# Fitting a nanobody to a strand of a DUF6314 protein

A glutamate stands out at this site, lying between two arginines on a β-strand whose backbone is available for pairing. It belongs to the target, a DUF6314 domain-containing protein from Rhodobacterales, and the binder was a 122-residue nanobody. All structures and outcomes here were computed, and none was measured.

Target: MPQLNDFTGHWTLSRQILQANGPEGRFTGQAVFTPEGAGLRYHEAGQLVLAGEAAMRAERDYLWQAEGGQIVVRFEDGRDFHRFDPRLAEAAHWCDPDDYRVRYDFARWPDWSSEWRVTGPRKDYVMISRYTRG

Starting nanobody: QVQLVESGGGSVQAGGSLRLSCAASGSIADLYLMGWYRQAPGKQRELVAAITNTGIKIYADFVKGRFTISRDNAKNTVYLQMNSLKPEDTAVYYCKAPPNGATLRSGDDQYWGQGTQVTVSS

Structure prediction before any mutation:
């Protein structure tokens, strides 16, 4: 099972976005974990293509930190997002009115993936992200 | 109702920088997505950049890393830092906030500012 520092470095990232009532999306790009304070800064950037739309560049940042055998993930501004035990690899986040649930898969480390399911009054989508070294 | 007020436009020479601000007021309980659009004379209004309430940043391809969008939730303000400006960036820049829960899709435009002029001379 990976520990926090095993994520350090560069990852190729491929993502599929499936919406119940909207266009399918694809993202391709890179994710980089770099040391920052007691943890890692996660930065991803790449090209987002929604069906029927011109390509766009998208990026986001998170802060990852180890706490008592768990990984704690925060938004760039420091607000709590979620936490997970790499051995269980599931978490939830309530952002009223939306419910965010994630399942990580580390069975083929260093290849790993995440699956987010987001549901709410105006949101219903699944986002599958696949990471490979380099 | 939501009111959006843009500021920070002006005239600069090519290669210069400007920082646009969009202050939001009124009943903005759940702004999922705020963004900047621009319209040059004789052209359609086009997306420049957008930012979600969770910090995802989206840029049109023509931005090419020259602009940075950011958000200050405490001030209800979205910023567009524009660097390495080119004459083709000359346009009126509009701030937009779609209705709560809306997407970037066509037809979701509910709240626009009055616009701020950006002029880039060679």
């Amino acid at each position: 099972m990976p520990q926090l520092n095993d994520f350090t470095g560069h990852w190729t990232l491929s993502r599929q976005i499936l919406q119940a009532n909207g266009p399918e999306g694809r993202f391709t790009g890179q994710a980089v974990f770099t040391p920052e304070g007691a943890g890692l800064r996660y930065h991803e950037a790449g090209q987002l293509v929604l069906a029927g739309e011109a390509a766009m560049r998208a990026e986001r940042d998170y802060l990852w930190q180890a706490e008592g055998g768990q990984i704690v993930v925060r938004f760039e501004d420091g607000r709590d997002f979620h936490r997970f035990d790499p051995r269980l690899a599931e978490a939830a986040h309530w952002c009223d009115p939306d419910d965010y649930r994630v399942r990580y898969d580390f069975a083929r480390w260093p290849d790993w993936s995440s699956e987010w399911r987001v549901t709410g009054p105006r949101k219903d989508y699944v986002m599958i992200s696949r990471y490979t070294r380099g | 109702q939501v009111q959006l007020v843009e500021s920070g436009g002006g005239s600069v020479q090519a290669g210069g920088s400007l920082r646009l601000s969009c202050a939001a007021s009124g009943s903005i309980a759940d702004l999922y997505l705020m963004g900047w659009y621009r319209q040059a004379p004789g052209k359609q209004r086009e997306l420049v950049a957008a930012i979600t309430n969770t910090g995802i940043k989206i840029y049109a391809d023509f931005v090419k890393g020259r602009f940075t969008i950011s958000r200050d939730n405490a001030k209800n303000t979205v910023y567009l830092q524009m660097n390495s400006l080119k004459p083709e960036d000359t346009a009126v820049y509009y701030c937009k906030a779609p209705p709560n829960g809306a997407t970037l899709r066509s037809g979701d435009d509910q709240y626009w500012g009055q616009g701020t002029q950006v002029t880039v001379s060679s």

Numbering is sequential along each chain. Initially, CDR2 lay along that strand, with binder Lys57 and Tyr59 making backbone hydrogen bonds to target Glu59 and Arg57, respectively. Binder Ile58 rested on target Met56, and binder Tyr32, in CDR1, on target Lys123. Each round altered the parent, meaning the best design so far, and all substitutions are the binder's.

## Round 1

Tyr32→Phe/Gly55→Ile/Ile58→Pro sent predicted binding sharply downward. No reliable pose emerged. Position 58 sits between the binder's strand-pairing residues, where proline could plausibly distort the backbone, though the other substitutions may have contributed.

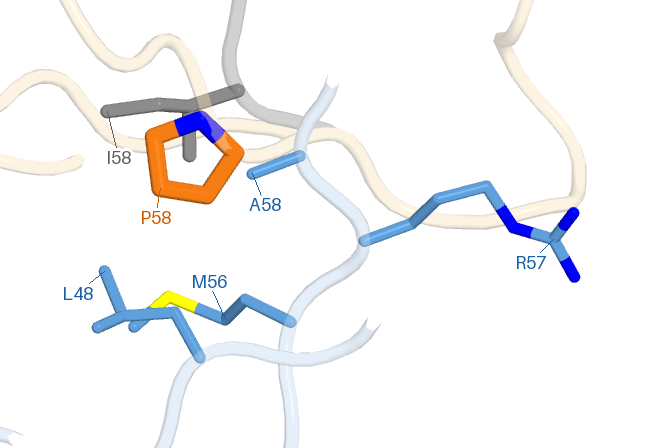
Ile58→Pro near target Met56 and Arg57, with the old side chain gray, the new one orange and target residues blue. Only one of the repeated predictions is pictured each time, with dashes for its possible hydrogen bonds; the text goes by what most predictions agree on, which may be fewer bonds.

## Round 2

Binding after Gly55→Ala/Lys57→Arg/Thr103→Asp was predicted to be stronger, and this became the parent. Lys57 had formed a salt bridge with target Glu76; arginine also reached Glu59 and Asp61, its broad guanidinium suiting that acidic cluster. Ala55 replaced binder Thr54 against target Phe75, while Asp103 only grazed target Gln19. Binder Tyr32 also gained contacts with target Asp96 and Pro97, so the credit cannot be assigned.

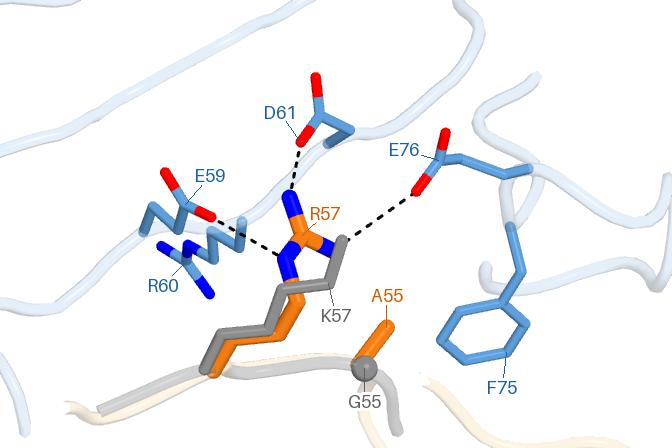
Lys57→Arg and Gly55→Ala with target Glu59, Asp61, Phe75 and Glu76.

## Round 3

Under Tyr32→Ala/Arg57→Lys/Gly101→Thr/Asp108→Glu, predicted affinity held about steady, and the parent stayed. The pose shifted: Lys57 kept the backbone pairing without the salt bridges, and Ala32 lost the tyrosine's hold on target Cys95 to Pro97. The contacts do not explain why this cost so little.

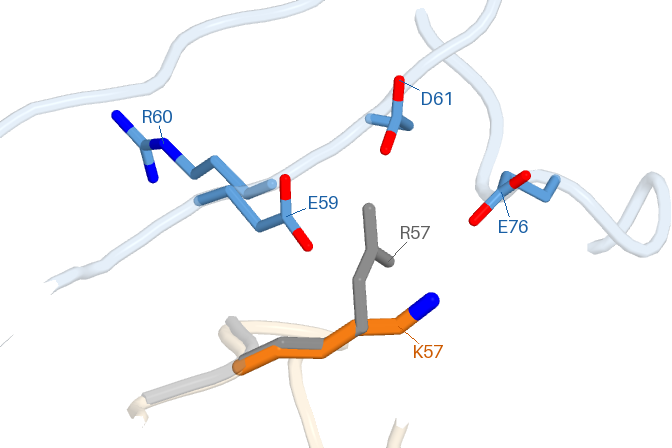
Arg57→Lys beside target Glu59, Asp61 and Glu76.

## Round 4

Against the parent, Ile56→Leu/Tyr59→Leu/Arg105→Tyr/Asp108→Gly was computed to be much worse for binding. Both leucines preserved their predecessors' contacts, and Tyr105 settled onto target Leu50. Gly108 gave up a marginal contact with target Arg122, and binder Tyr32 left target Asp96 and Pro97. These changes hardly account for so large a fall.

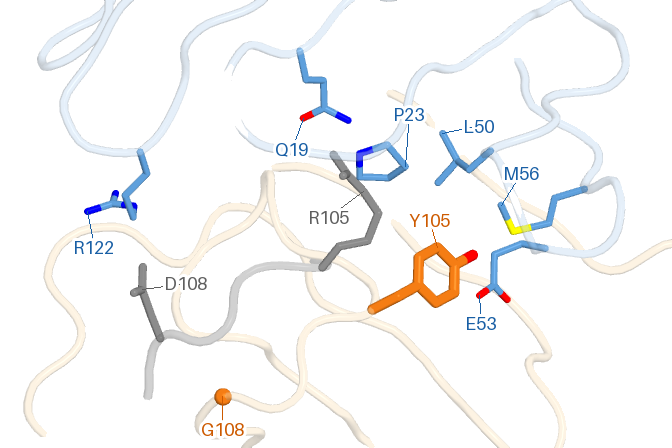
Arg105→Tyr and Asp108→Gly with target Leu50, Glu53 and Arg122.

## Round 5

With Thr54→Val/Ile58→Val/Pro99→Leu/Asn100→Ser, the predicted direction for binding was downward. Val54 retained the backbone hydrogen bond to target Tyr62 and added packing on Phe75, while Val58 still met target Met56. However, binder positions 99 and 100 lost their light contact with target Arg122, and binder Tyr32 left target Asp96. Removing the proline may have loosened CDR3.

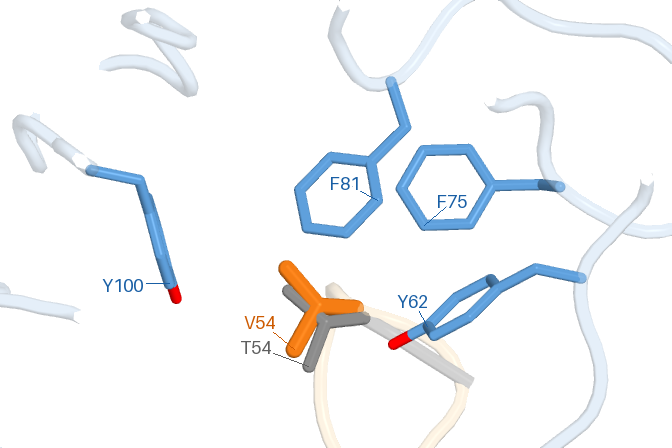
Thr54→Val among target Tyr62, Phe75, Phe81 and Tyr100.

## Round 6

Binding after Asp30→Ser/Tyr32→Ser/Arg57→Ile/Asp108→Glu was predicted to be far weaker. The model could not place the nanobody with confidence. Isoleucine offers no charge to the target's acidic cluster, a plausible liability, although Tyr32's ring was removed at the same time.

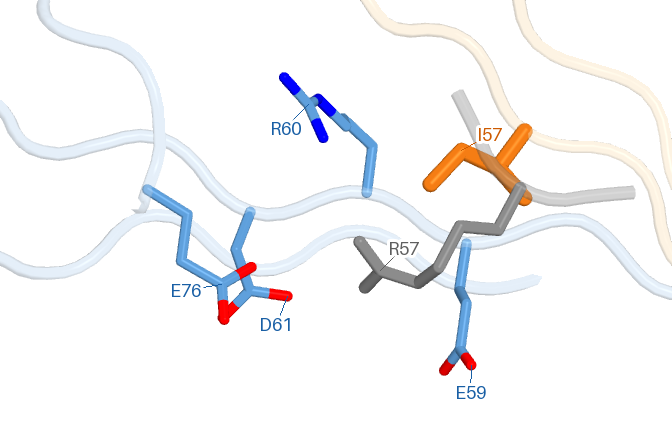
Arg57→Ile beside target Glu59, Asp61 and Glu76.

## Round 7

Under Tyr32→Ile/Thr54→Trp/Arg57→Tyr/Asp103→Tyr, predicted affinity dropped steeply. There was no dependable pose to inspect. Tyrosine cannot reproduce Arg57's salt bridges, and tryptophan may be too large for Thr54's place against target Tyr62 and Tyr100.

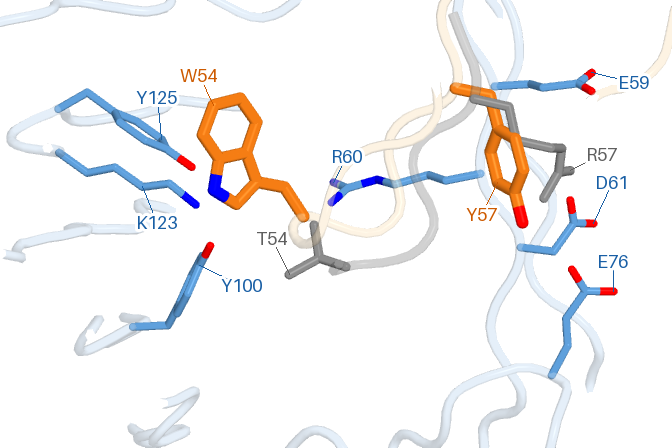
Thr54→Trp and Arg57→Tyr, laid onto the parent's pose, with target Glu59, Glu76 and Tyr100.

## Round 8

Thr54→Lys/Arg57→Lys/Ile58→Tyr/Tyr59→His was computed to bind far less well than the parent. Lys54 traded the hydrogen bond to target Tyr62 for packing on Phe75 and Cys95, perhaps an unwelcoming place for a charge. Tyr58 spread onto target Leu48 and Ala58, but Lys57 made no salt bridges, His59 left target Glu59, and binder Tyr32 lost target Asp96 and Pro97. The strand pairing survived, which was evidently not enough.

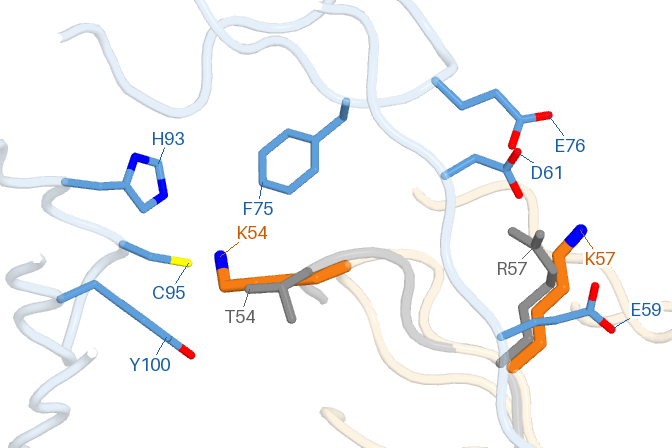
Arg57→Lys and Thr54→Lys with target Glu59, Phe75, Glu76, Cys95 and Tyr100.

## Round 9

For Ala55→Val/Ile58→Arg/Asn100→Ala/Ala102→Asn, the binding prediction moved strongly downward. The pose was left unresolved. Arginine would put a charge where Ile58 had covered hydrophobic target Met56, and valine might crowd Ala55's position against target Phe75.

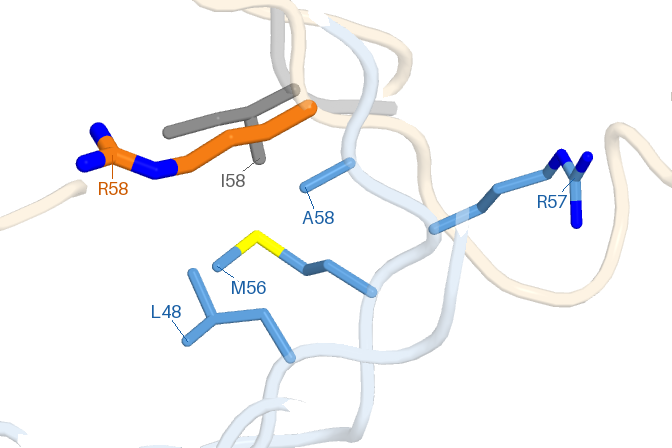
Ile58→Arg near target Leu48 and Met56.

## Round 10

Binding after Asp30→Ser/Tyr32→Asn/Tyr59→Leu/Arg105→Asn was modelled as much weaker. Asn32 exchanged the tyrosine's contacts around target Asp96 for a hydrogen bond to Asp98 and packing on Lys123. Asn105 bonded to target Glu53, and Leu59 kept the old contacts. Exposed hydrogen bonds compete with water and may add little, but the size of the loss remains unexplained.

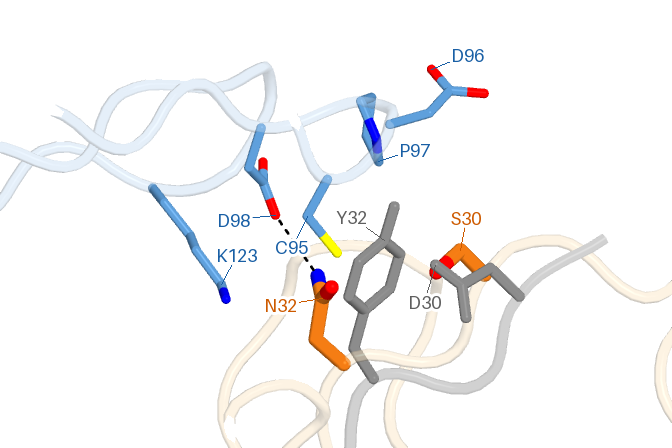
Tyr32→Asn and Asp30→Ser with target Cys95 to Asp98 and Lys123.

## Round 11

Under Ile58→Pro/Gly101→Arg/Arg105→Ser, expected affinity fell a long way. As with the earlier Pro58 variant, no credible pose was found, consistent with a disrupted strand. Arg101 would also bring positive charge toward target Arg122 and Lys123, which the glycine had skimmed.

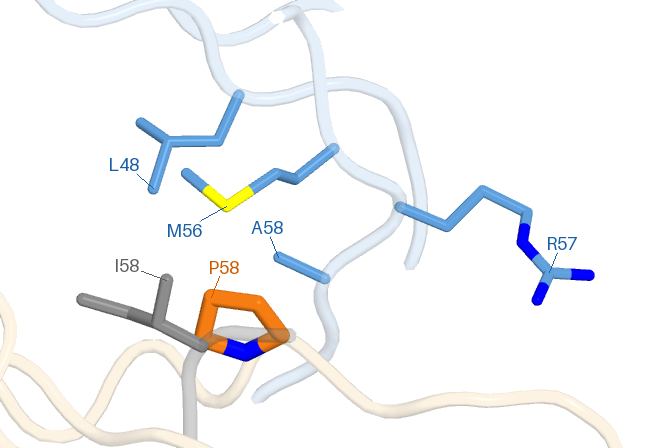
Ile58→Pro alongside target Met56, Arg57 and Ala58.

## Round 12

Asn53→Asp/Ile56→Leu/Gly101→Tyr/Ala102→Leu was computed to improve binding, and became the parent. In a shifted pose, Asp53 left target Cys95 for a salt bridge with Lys123 and a hydrogen bond to Tyr100, despite the like charge of Asp98 nearby. Leu56 extended its packing from target Arg60 to Ala58 and Glu59.

In CDR3, Tyr101 lay against target Gln19, Lys123 and Asp124, where glycine had offered almost nothing. Leu102 moved from target Arg122 to Leu50 and made a backbone hydrogen bond to Gln19. Binder Ile58 and Leu104 gained target Leu48 and Leu50, respectively, and binder Thr54 bonded to target Arg60. Broader hydrophobic burial probably helped offset binder Tyr32's departure from target Asp96 and Pro97.

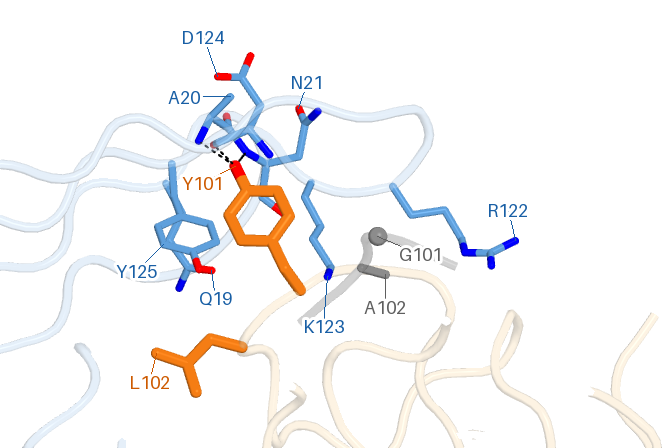
Gly101→Tyr and Ala102→Leu near target Gln19, Arg122 and Lys123, with the old binder laid onto the new pose.

## Round 13

With Ala29→Ser/Asp30→Arg/Tyr32→Ser/Met34→Val, predicted binding moved upward, giving a new parent. Ser32 met target Lys123 as the tyrosine had, the other substituted residues made no lasting contact, and binder Leu102 lost its bond to target Gln19. The contacts do not explain the gain, which might reflect the conformation of CDR1.

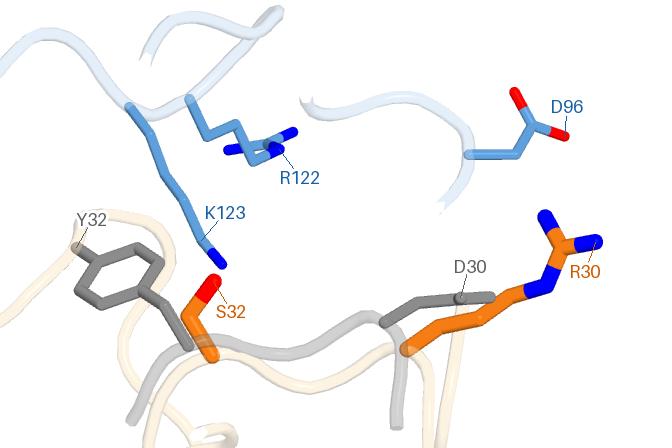
Tyr32→Ser and Asp30→Arg with target Asp96, Arg122 and Lys123.

## Round 14

Binding after Ser32→Met/Thr54→Asn/Arg57→Tyr/Tyr101→Pro was predicted to be far weaker. Tyr57 kept only the backbone pairing, leaving the target's acidic cluster without its partner. Asn54 lost target Arg60 and Tyr100, and Met32 lost target Lys123, although Pro101 still met target Lys123 and Tyr125. The losses in CDR2 seem the likeliest cause.

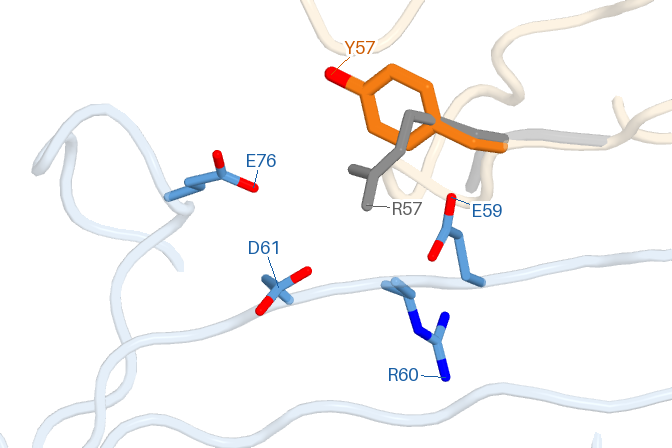
Arg57→Tyr beside target Glu59, Asp61 and Glu76.

## Round 15

Under Ile58→Ala/Tyr59→Asn/Tyr101→Arg/Arg105→Lys, modelled affinity went down. Ala58 no longer reached target Leu48, Asn59 stopped packing on target Glu59, and Arg101 gave up target Lys123 and Tyr125 for glancing contacts. Binder Leu102 also left target Leu50. New hydrogen bonds from binder Ser29 and Asp53 apparently did not repay the lost packing.

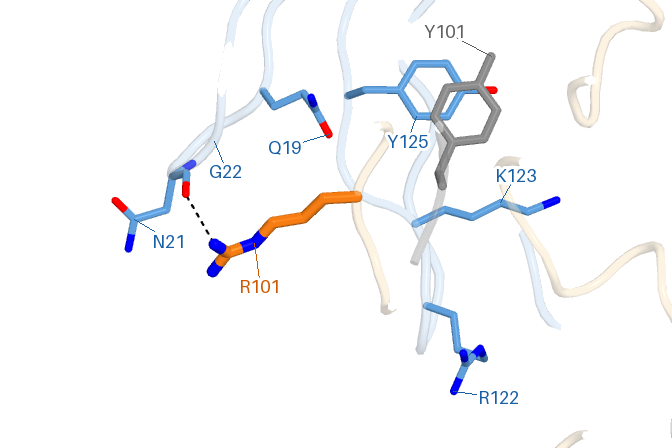
Tyr101→Arg among target Gln19, Arg122, Lys123 and Tyr125.

## Round 16

Relative to the parent, Leu56→Gln/Arg57→Glu/Tyr59→His/Leu102→His was computed to weaken binding. Glu57 kept the strand pairing but replaced the salt bridges with a like charge beside target Glu59, on which His59 no longer packed. His102 abandoned hydrophobic target Ile17 and Leu50 for Gly22 and Pro23. Gln56 gained a hydrogen bond to target Glu44, seemingly too little compensation.

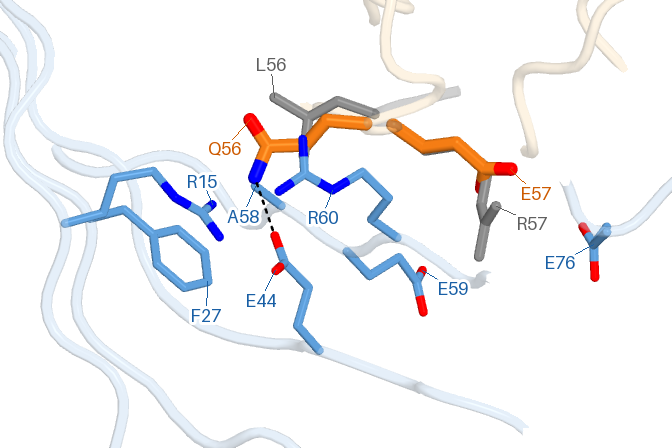
Arg57→Glu and Leu56→Gln with target Glu44, Glu59, Arg60 and Glu76.

## Round 17

Tyr59→Phe/Pro99→Arg/Tyr101→Trp/Leu104→Val left predicted binding essentially unmoved, and the parent stayed. Phe59 reproduced the tyrosine's contacts, suggesting that the hydroxyl was dispensable. Trp101 exchanged target Lys123 for Ile17 and added a hydrogen bond to Tyr125. Val104 lost target Leu50, and Arg99 replaced a backbone bond to target Arg122 with packing between like charges. Gains and losses may have cancelled.

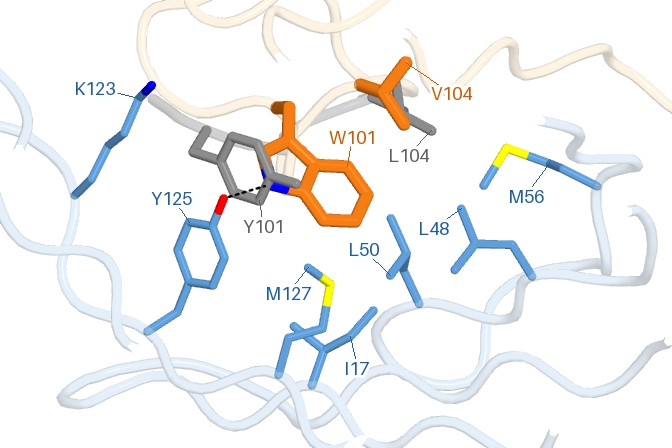
Tyr101→Trp and Leu104→Val with target Ile17, Leu50, Met56 and Tyr125.

## What this target wants

The best design came from round 13 and retained the substitutions of rounds 2 and 12. It had a confidently modelled interface and was predicted to bind far better than the starting nanobody.

Final nanobody: QVQLVESGGGSVQAGGSLRLSCAASGSISRLSLVGWYRQAPGKQRELVAAITDTALRIYADFVKGRFTISRDNAKNTVYLQMNSLKPEDTAVYYCKAPPNYLDLRSGDDQYWGQGTQVTVSS

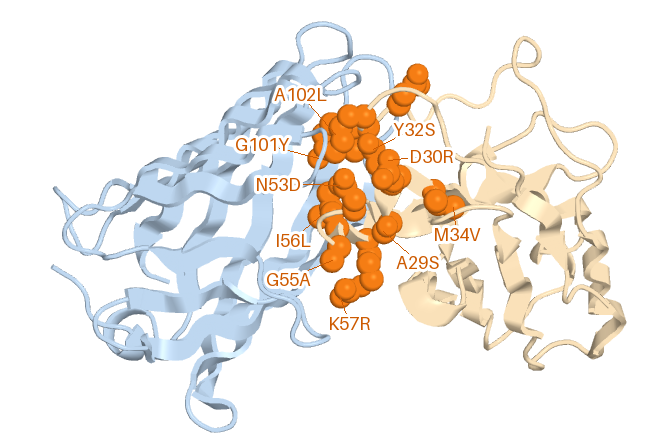
The final complex, with the target pale blue, the binder pale orange and side chains differing from the start as orange spheres.

No substitution was tested alone, so these preferences are inferences. The predictions favor a CDR2 strand paired through binder positions 57 and 59. Position 57 suited arginine, facing target Glu59, Asp61 and Glu76, though lysine was sometimes tolerated. Position 59 suited tyrosine or phenylalanine over target Glu59, and position 58 isoleucine on target Leu48 and Met56. The preceding binder residues were best as Asp53 toward target Lys123, Thr54 by target Arg60 and Tyr100, a small Ala55, and Leu56 across target Ala58 and Arg60.

In CDR3, the predictions favor tyrosine or tryptophan at 101 against target Tyr125, and aliphatic residues at 102 and 104 over target Ile17, Leu50 and Met56. Serine sufficed at binder position 32. They argue against proline or charge at binder position 58, neutral or acidic residues at 57, bulk at 54 or 55, and arginine at 101.